Engineer: The target is a bacterial YdcH family protein: MDMSAADPVRDELLKNNQEFRELVHQHEEHEKRLSELQHLSFPSDEEQLEETALKRQKLAIKDEIYAMMHHAQAGH

The starting antibody Fv, numbered sequentially along its heavy (H:) and light (L:) chains, with target residues left unprefixed, is: VH: QVQLVQSGAEVKKPGASVKVSCKAFGYTFTSRYIHWVRQAPGQGLEWVGWIKIPSGDTNYAQKFQGRVTMTRDTSISTAYMELSRLRSDDTAVYYCARIRVVNPSRVIWGQGTMVTVSS VL: DIQMTQSPSSVSASVGDRVTIACRASESVVRFLNWYQQRPGKAPQLLIYAASKLASGVPSRFSGSGSGTDFTLTINSLQPEDFATYYCQQNADDYMTFGGGTKLEIK

This is the structural model for those sequences.
């Protein structure tokens, strides 16, 4: 997700949409945990499972975030 | 308001097929998964599978492999579940649901579709 | 497939009681474990996610704990509206597997 670009649609959703804020927060938590797991030299089987599950979940969250932004941008 | 509306009750004979529809309102249908979950009378919840709406990719519980087909028509915001070679133990309420990967938003369930399989 | 086992299958309790419900996975689901409440004749509703986090609008008398294979749902000070069936459900893999359910009946 490109979080560095200024986007008035994103900013408006952050201000006015609780669901969007929760999705962005969950995406950030997944990113943080994935970074921790990806820095492990010898991850356990459980840590490998966690990483795989978080990658799958993060992709789904990102898709929802972009769909909400696209819907708001199109005026729907 | 976000809503999933399912097709009406069905009565079928053993060996037939049933196709249940699930129409989405009030959210962006094309970015989401739709899950199908069934519940036989007096029994627990049983996951049938999911469909990714953007791609049409599916994933079915092993028990239903070969008998279930999930599809969608994004032009009318509708998901479908078709179950073939019906048996009496397929009698259940079939739910569609939007189940998010994480919980910042409510799980949205359809009202359920009763499918009765009897000879 | 990951198997989810709930115990007990039913429990009878009085208003005000503390109730615990157990869920065990056949292999680790880390903390990817949800709890649902289903009132008679209604669709299930999400109660707890990520093992211990309350869904929006869920009263604080509900709590979840555990990680790996063993999980617990606790209801502190049982209320009449808590009379329902409770399901655990894992989402650690591409499948969603539910436990068999625990029916909570009021004495």
């Amino acid at each position: 997700m490109d979080m560095s670009a200024a986007d008035p649609v994103r900013d408006e959703l952050l201000k006015n949409n609780q669901e969007f804020r929760e999705l962005v927060h969950q995406h950030e938590e997944h990113e943080k945990r994935l970074s921790e797991l990806q820095h492990l030299s010898f991850p356990s089987d459980e840590e490998q499972l966690e990483e795989t599950a978080l990658k799958r979940q993060k992709l789904a969250i990102k898709d929802e975030i972009y769909a909400m932004m696209h819907h708001a941008q199109a005026g729907h | 308001q976000v809503q999933l509306v399912q097709s009406g009750a069905e009565v079928k004979k053993p060996g037939a097929s049933v196709k249940v529809s699930c129409k989405a309102f009030g959210y962006t249908f094309t970015s989401r998964y739709i899950h199908w979950v069934r519940q036989a009378p007096g029994q627990g919840l049983e996951w049938v599978g999911w469909i990714k709406i953007p791609s049409g990719d599916t994933n079915y519980a092993q028990k239903f492999q070969g008998r279930v087909t999930m599809t969608r028509d994004t032009s009318i915001s509708t998901a479908y579940m078709e179950l073939s070679r019906l048996r009496s133990d397929d009698t259940a309420v079939y739910y569609c649901a939007r189940i998010r990967v994480v919980n910042p938003s409510r799980v949205i369930w359809g009202q359920g579709t009763m499918v009765t399989v009897s000879s | 497939d990951i198997q989810m086992t709930q115990s007990p299958s039913s429990v009878s309790a009085s208003v005000g009681d503390r109730v615990t419900i157990a869920c065990r996975a056949s292999e680790s689901v880390v903390r990817f474990l949800n709890w649902y409440q289903q009132r008679p004749g209604k669709a299930p509703q999400l109660l707890i996610y990520a093992a211990s986090k309350l869904a929006s609008g869920v009263p604080s008398r509900f709590s979840g704990s555990g990680s790996g294979t063993d999980f617990t749902l606790t209801i502190n000070s049982l209320q009449p509206e808590d009379f329902a069936t409770y399901y655990c459900q894992q989402n650690a893999d591409d499948y969603m597997t539910f436990g068999g359910g625990t029916k909570l009946e009021i004495k």

Analyst: Every structure and outcome here is a computed prediction, with nothing measured in a lab.

Engineer: How would you characterise H:S105F+L:F32L? H:S105 grazes E22, while L:F32 rests against E50, A53, L54 and Q57.

Analyst: Strongly unfavourable: predicted binding suffers badly, and the start remains the baseline. The binder can no longer be placed reliably. Losing the broad aromatic contact at L:32 is the likelier cause, though the new bulk at H:105 may contribute.

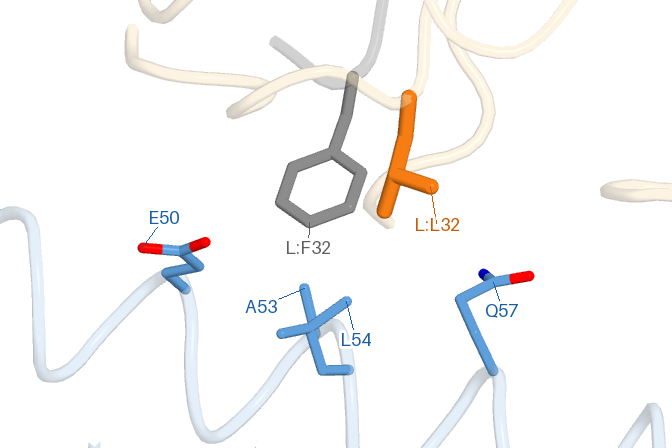
L:F32L beside E50, A53, L54 and Q57, with the old side chain gray, the new one orange and target residues blue. Dashes in these pictures mark polar contacts in a single prediction; the text goes by what most predictions agree on, which may be fewer bonds.

Engineer: Is H:T28I+L:Y49T likely to make the binder stickier? H:T28 brushes H71, and the framework residue L:Y49 has no consistent contact.

Analyst: No, predicted binding is about unchanged, so neither is kept. H:I28 packs against H71 and L:T49 stays unengaged, while H:S31 loses its packing on A67. One small contact may simply replace another.

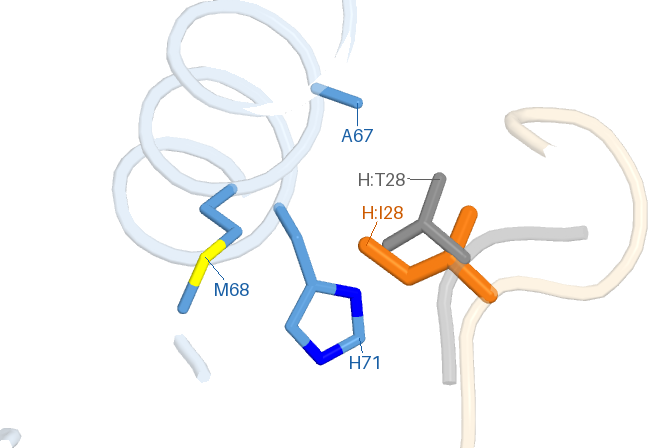
H:T28I beside A67, M68 and H71.

Engineer: Is H:R100S+H:V102P+H:P104T likely to strengthen binding? H:R100 forms salt bridges with E19 and E64 and touches L23. H:V102 meets Q26, H30 and I61, and H:P104 skims E22 and Q26.

Analyst: No, it is predicted to be neutral, and the baseline stays. H:S100 only grazes E64, H:P102 rests on Q57, and H:T104 brushes L23 and Q26. New backbone hydrogen bonds, H:N103 to Q26 and L:N91 to R56, may offset the lost salt bridges.

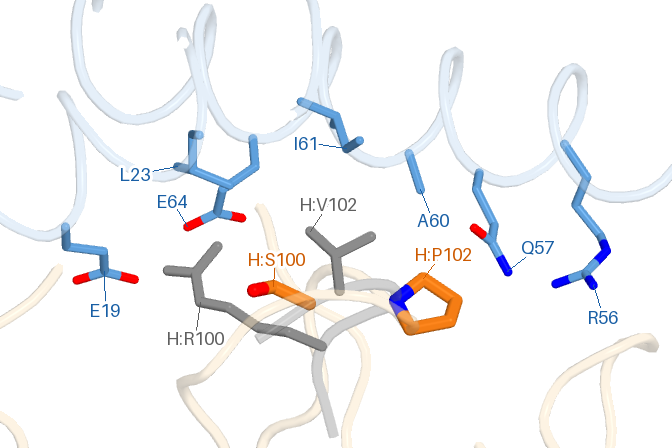
H:V102P and H:R100S among E19, L23, Q57, I61 and E64.

Engineer: What is the effect of H:R98Y+H:V101T+L:N91H? H:R98 pairs with E19, H:V101 sits against Q57 and A60, and L:N91 just reaches Q57.

Analyst: Unfavourable: modelled binding suffers, so the set is dropped. H:Y98 merely skims E19 and E64, H:T101 disengages, and L:H91 remains marginal. H:R32 also stops packing on E64. Removing a charge pair and making a snug valine polar could each be costly.

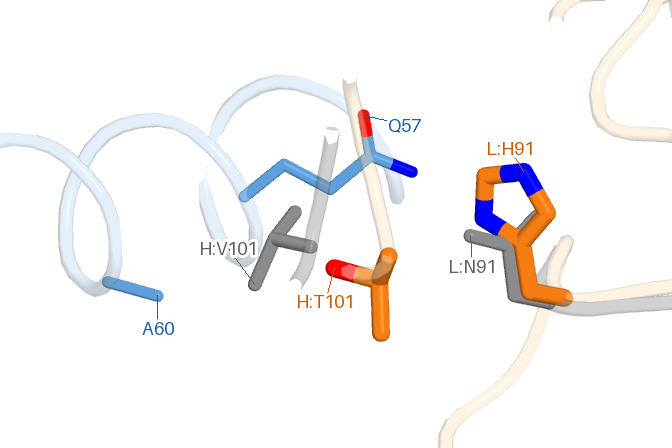
H:V101T and L:N91H near Q57 and A60.

Engineer: Would H:R32F+H:N103F+L:A92L make it stickier? H:R32 forms salt bridges with E19 and E64, H:N103 has no stable partner, and L:A92 makes a backbone hydrogen bond to R56.

Analyst: Yes, it is predicted to be stickier and becomes the baseline. H:F32 lies against E64, H:F103 covers E22, L23 and Q26, and L:L92 keeps the backbone bond. The added aromatic packing may outweigh the losses, which include H:S31 on A67 and the L:D94 salt bridge to R56, but no replacement is isolated.

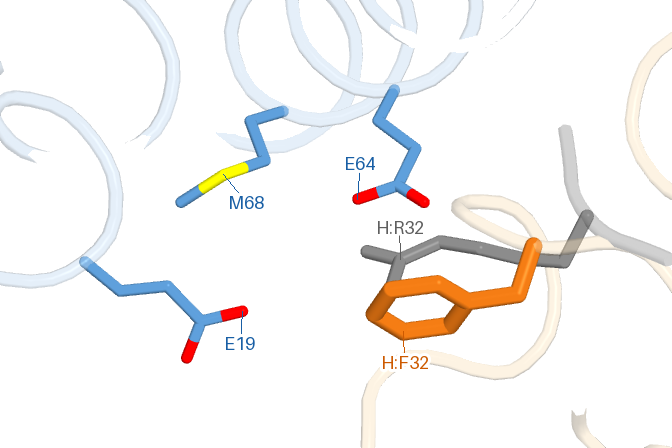
H:R32F beside E19, E64 and M68.

Engineer: Should H:V102H+L:D94W strengthen binding? H:V102 now contacts Q26 and I61, and L:D94 leans on R56.

Analyst: No, the prediction is neutral, and neither is adopted. H:H102 retains only I61 and L:W94 hardly reaches R56, while H:R100 gains packing on L23. The larger rings apparently find no extra surface to cover.

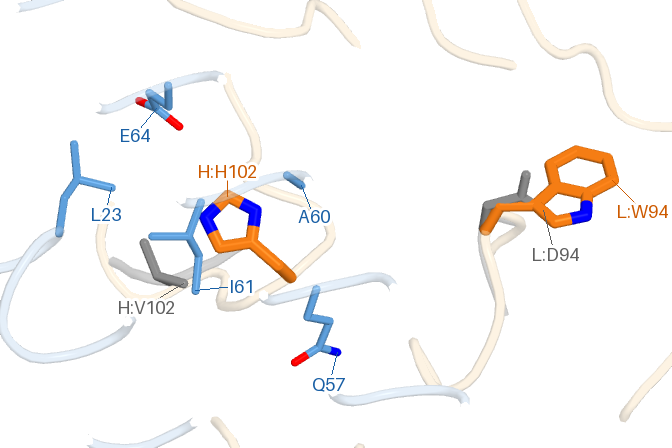
H:V102H and L:D94W with L23, Q57, I61 and E64, the old binder laid onto the new pose.

Engineer: Characterise H:K52A+H:R100K+L:N91T. H:K52 pairs with D63, H:R100 with E19 and E64, and L:N91 has a backbone hydrogen bond to R56.

Analyst: Unfavourable: computed binding suffers, and the baseline holds. H:A52 loses D63, H:K100 bridges only to E19 while packing on E64, and L:T91 just brushes R56 and Q57. L:D94 regains its salt bridge to R56, but the combined loss of polar links probably matters more.

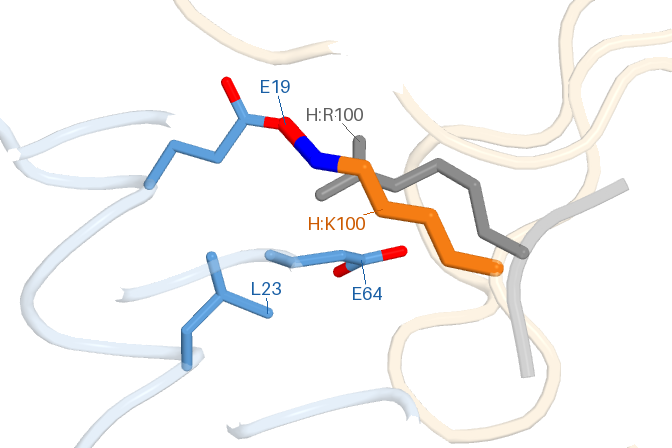
H:R100K beside E19, L23 and E64.

Engineer: Is the binder likely to be stickier with L:L92I+L:D94Y? Both old residues meet R56, L:L92 through a backbone hydrogen bond and L:D94 through packing.

Analyst: No, expected binding is much the same, so the pair is left out. L:I92 and L:Y94 preserve those contacts, although L:D93 loses its backbone bond to R56. Backbone bonding need not depend on a particular side chain, which may explain the tolerance at L:92.

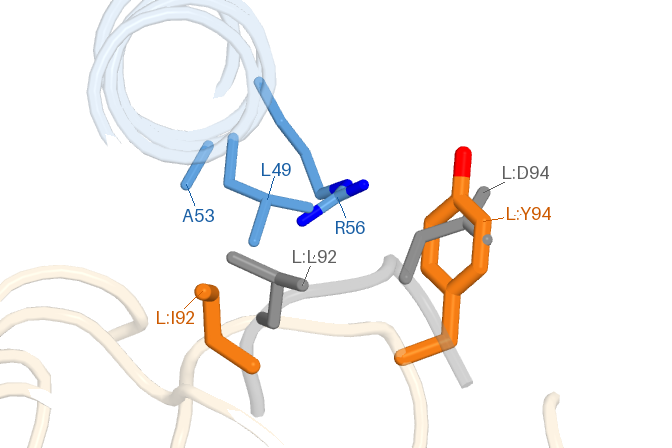
L:L92I and L:D94Y near L49, A53 and R56.

Engineer: Is H:P104T+L:R31Y likely to strengthen binding? Neither old residue holds a steady contact with the target.

Analyst: Yes, the prediction is stronger, and both join the baseline. L:Y31 packs against E50 and hydrogen-bonds to it, while H:T104 only skims E22 and Q26. The tyrosine's ring and hydroxyl plausibly help, though its share is not separated here. The gain comes despite H:K52 losing its bridge to D63 and H:F103 its packing on E22 and L23.

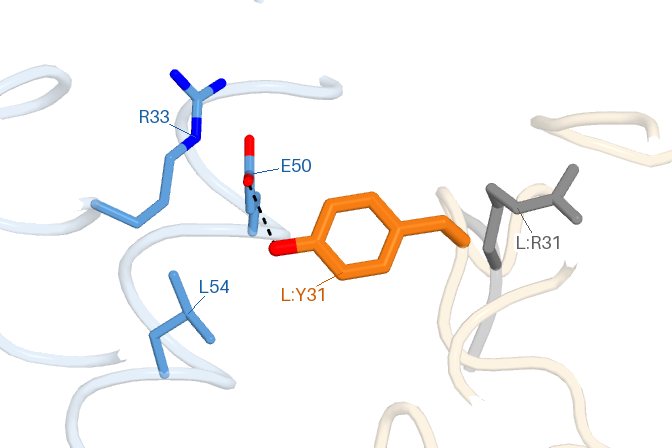
L:R31Y beside R33, E50 and L54.

Engineer: How does H:R100S+L:Y31R affect binding? H:R100 pairs with E19 and lies along L23, and L:Y31 holds E50.

Analyst: Unfavourably: predicted binding suffers, and both are discarded. H:S100 scarcely reaches E64, and L:R31 finds no lasting partner. Since H:R100S appears in an earlier neutral set, suspicion falls more on losing the tyrosine.

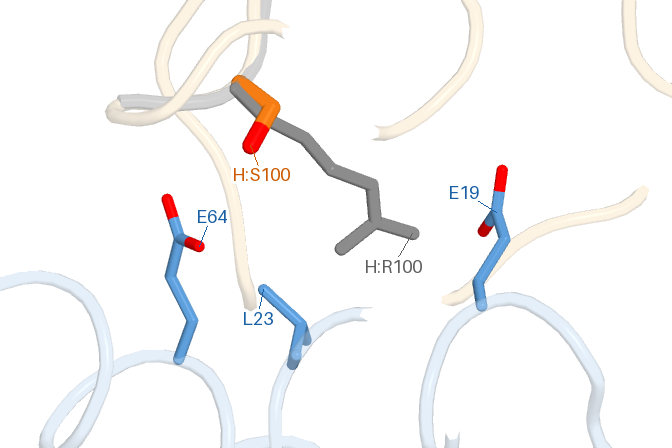
H:R100S beside E19, L23 and E64.

Engineer: Would H:S31A+L:D93Q make it stickier? H:S31 lightly touches E64, A67 and M68, and L:D93 grazes R56.

Analyst: Yes, it is modelled as stickier and becomes the baseline. H:A31 settles on A67, and L:Q93 makes a backbone hydrogen bond to R56. H:F32 adds E19 and L23, and H:K52 recovers D63, while H:R100 stops packing on E19 and L:V30 on E50. A small nonpolar match at A67 may improve the seating, but either replacement could be responsible.

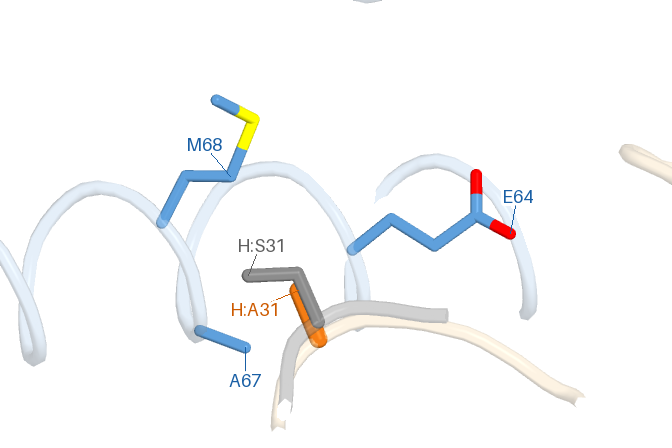
H:S31A beside E64, A67 and M68.

Engineer: Is stronger binding likely from H:R98N+L:V30K+L:F32Q? H:R98 bridges to E19, L:V30 contacts E46 and L49, and L:F32 covers E50, A53, L54 and Q57.

Analyst: No, it is predicted to weaken binding greatly, so the baseline stands. No dependable pose emerges to show new contacts. As in the first trial, L:F32 is gone, which suggests it is a hydrophobic anchor, though the other replacements may also hurt.

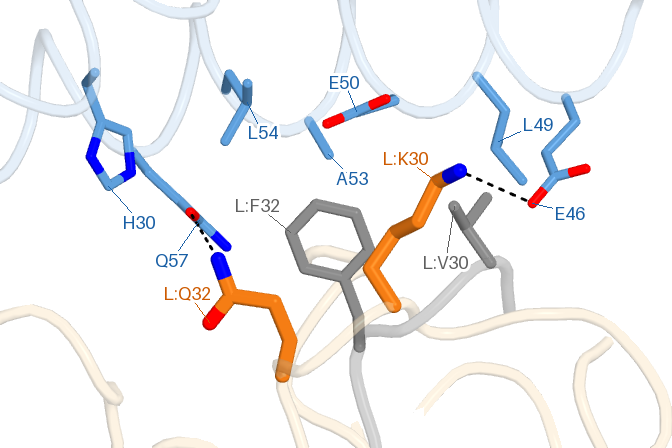
L:F32Q and L:V30K among E46, L49, E50, A53, L54 and Q57.

Engineer: Characterise H:F32L+H:V102N+H:F103N. H:F32 spans E19, L23, E64 and M68. H:V102 contacts H30, Q57 and I61, with a backbone bond to Q26, and H:F103 rests on Q26.

Analyst: Unfavourable: expected binding suffers, and nothing carries forward. H:L32 only brushes E64, H:N102 keeps Q57 and I61, and H:N103 disengages. H:R100 trades its bridge to E22 for one to E64, and L:V30 loses L49. The smaller side chains probably cannot cover the surface that the rings do.

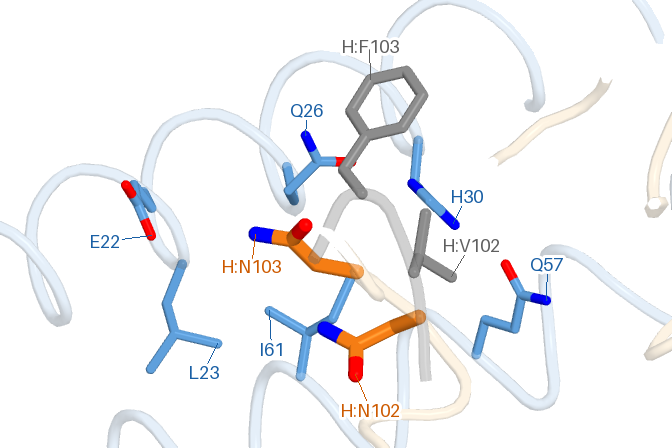
H:V102N and H:F103N among L23, Q26, H30, Q57 and I61.

Engineer: Is H:V102I+L:Y31R likely to be stickier? H:V102 sits among Q26, H30, Q57 and I61, and L:Y31 hydrogen-bonds to E50.

Analyst: No, it is predicted to be less sticky and is dropped. H:I102 packs against Q26, H30 and I61 without the backbone bond, and L:R31 lets go of E50, although L:V30 regains it. Both trials restoring this arginine fare worse, which implicates it without isolating it.

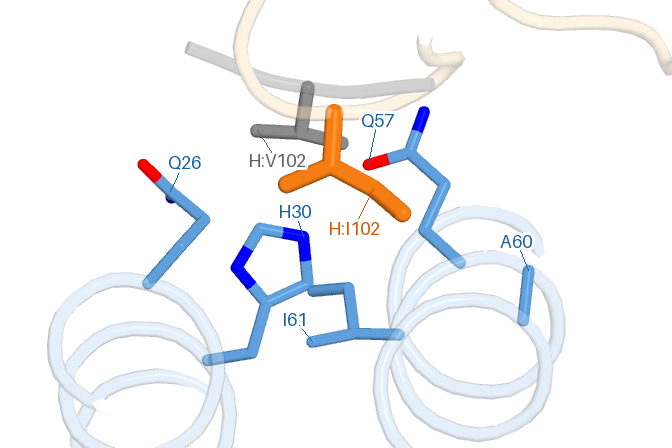
H:V102I beside Q26, H30, Q57, A60 and I61.

Engineer: Would H:V102P+L:L92V strengthen binding? H:V102 has those same partners, and L:L92 touches L49 and makes a backbone bond to R56.

Analyst: No, the computed effect is neutral, leaving the baseline in place. H:P102 keeps H30, Q57 and I61 but loses the Q26 bond, L:V92 preserves its contacts, and L:V30 picks up E50. Compact nonpolar side chains seem adequate at both positions.

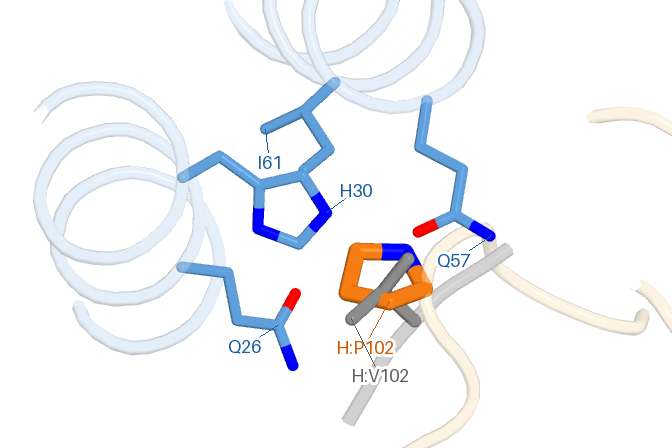
H:V102P beside Q26, H30, Q57 and I61.

Engineer: What effect does H:R100G+H:F103M+L:D94Y have? H:R100 pairs with E19 and E22 and touches L23, H:F103 lies on Q26, and L:D94 on R56.

Analyst: Neutral: predicted binding is essentially unaltered, and the set is not kept. H:G100 and H:M103 make no steady contact, while L:Y94 stays against R56. H:T104 now packs on Q26 and hydrogen-bonds to it, which may compensate, but the contacts do not fully explain such tolerance.

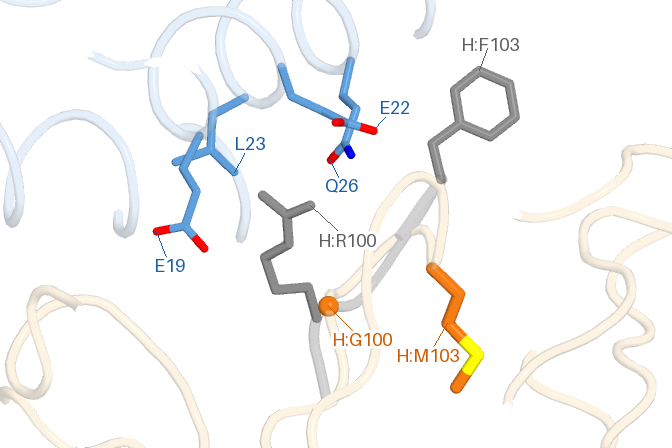
H:R100G and H:F103M near E19, E22, L23 and Q26.

Engineer: Is L:S28K+L:Y31K likely to make it stickier? L:S28 packs against and hydrogen-bonds to E46, as L:Y31 does with E50.

Analyst: No, modelled binding is about unchanged, so the baseline stays. L:K28 only packs on E46, L:K31 has no stable contact, and L:V30 loses L49. H:R100 switches from E19 and E22 to E64. Added positive charge near this acidic patch might offset the lost bonds, and the tyrosine appears replaceable in this combination.

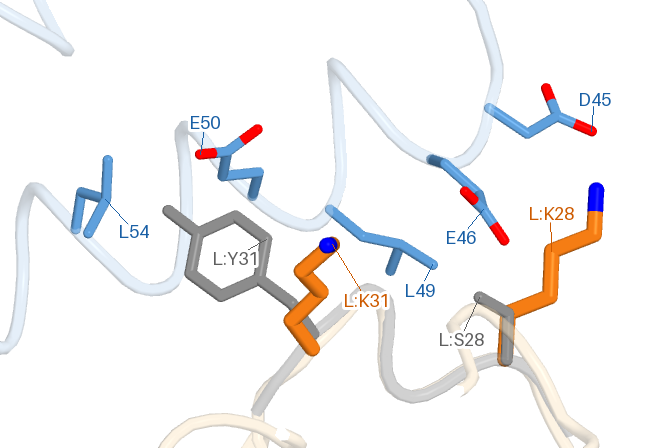
L:S28K and L:Y31K near D45, E46, L49, E50 and L54.

Engineer: Which design is best overall?

Analyst: The one carrying H:S31A+H:R32F+H:N103F+H:P104T+L:R31Y+L:A92L+L:D93Q. It has a confidently modelled interface and is predicted to bind far better than the start: VH: QVQLVQSGAEVKKPGASVKVSCKAFGYTFTAFYIHWVRQAPGQGLEWVGWIKIPSGDTNYAQKFQGRVTMTRDTSISTAYMELSRLRSDDTAVYYCARIRVVFTSRVIWGQGTMVTVSS VL: DIQMTQSPSSVSASVGDRVTIACRASESVVYFLNWYQQRPGKAPQLLIYAASKLASGVPSRFSGSGSGTDFTLTINSLQPEDFATYYCQQNLQDYMTFGGGTKLEIK

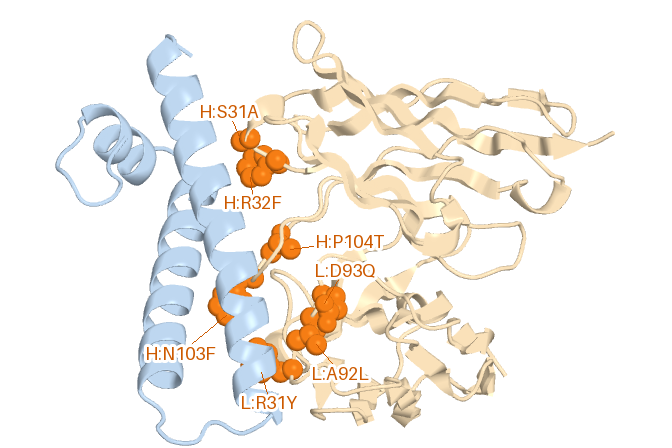
The final complex, with the target pale blue, the binder pale orange and side chains that differ from the start as orange spheres.

Engineer: What does this target want from a binder?

Analyst: The predictions favour aromatic rings laid against its helices, even where the surface is acidic: L:F32 over E50, A53, L54 and Q57, H:F32 across E19, L23, E64 and M68, and L:Y31 on E50. They also favour compact nonpolar side chains, with H:A31 on A67, H:V101 on Q57 and A60, and valine or proline at H:102 near I61.

Positive charge looks most useful at H:R98, facing E19, and perhaps H:K52, facing D63, whereas H:R100 and H:F103 can be given up in some combinations. R56 is held largely by backbone hydrogen bonds from L:92 and L:93, and larger rings at L:94 show no predicted benefit.

Because every trial combines replacements, these roles are inferences. The predictions argue against arginine at L:31, polar residues at H:101 or H:102, and removing H:R98 or H:F32, and most strongly against giving up the ring of L:F32.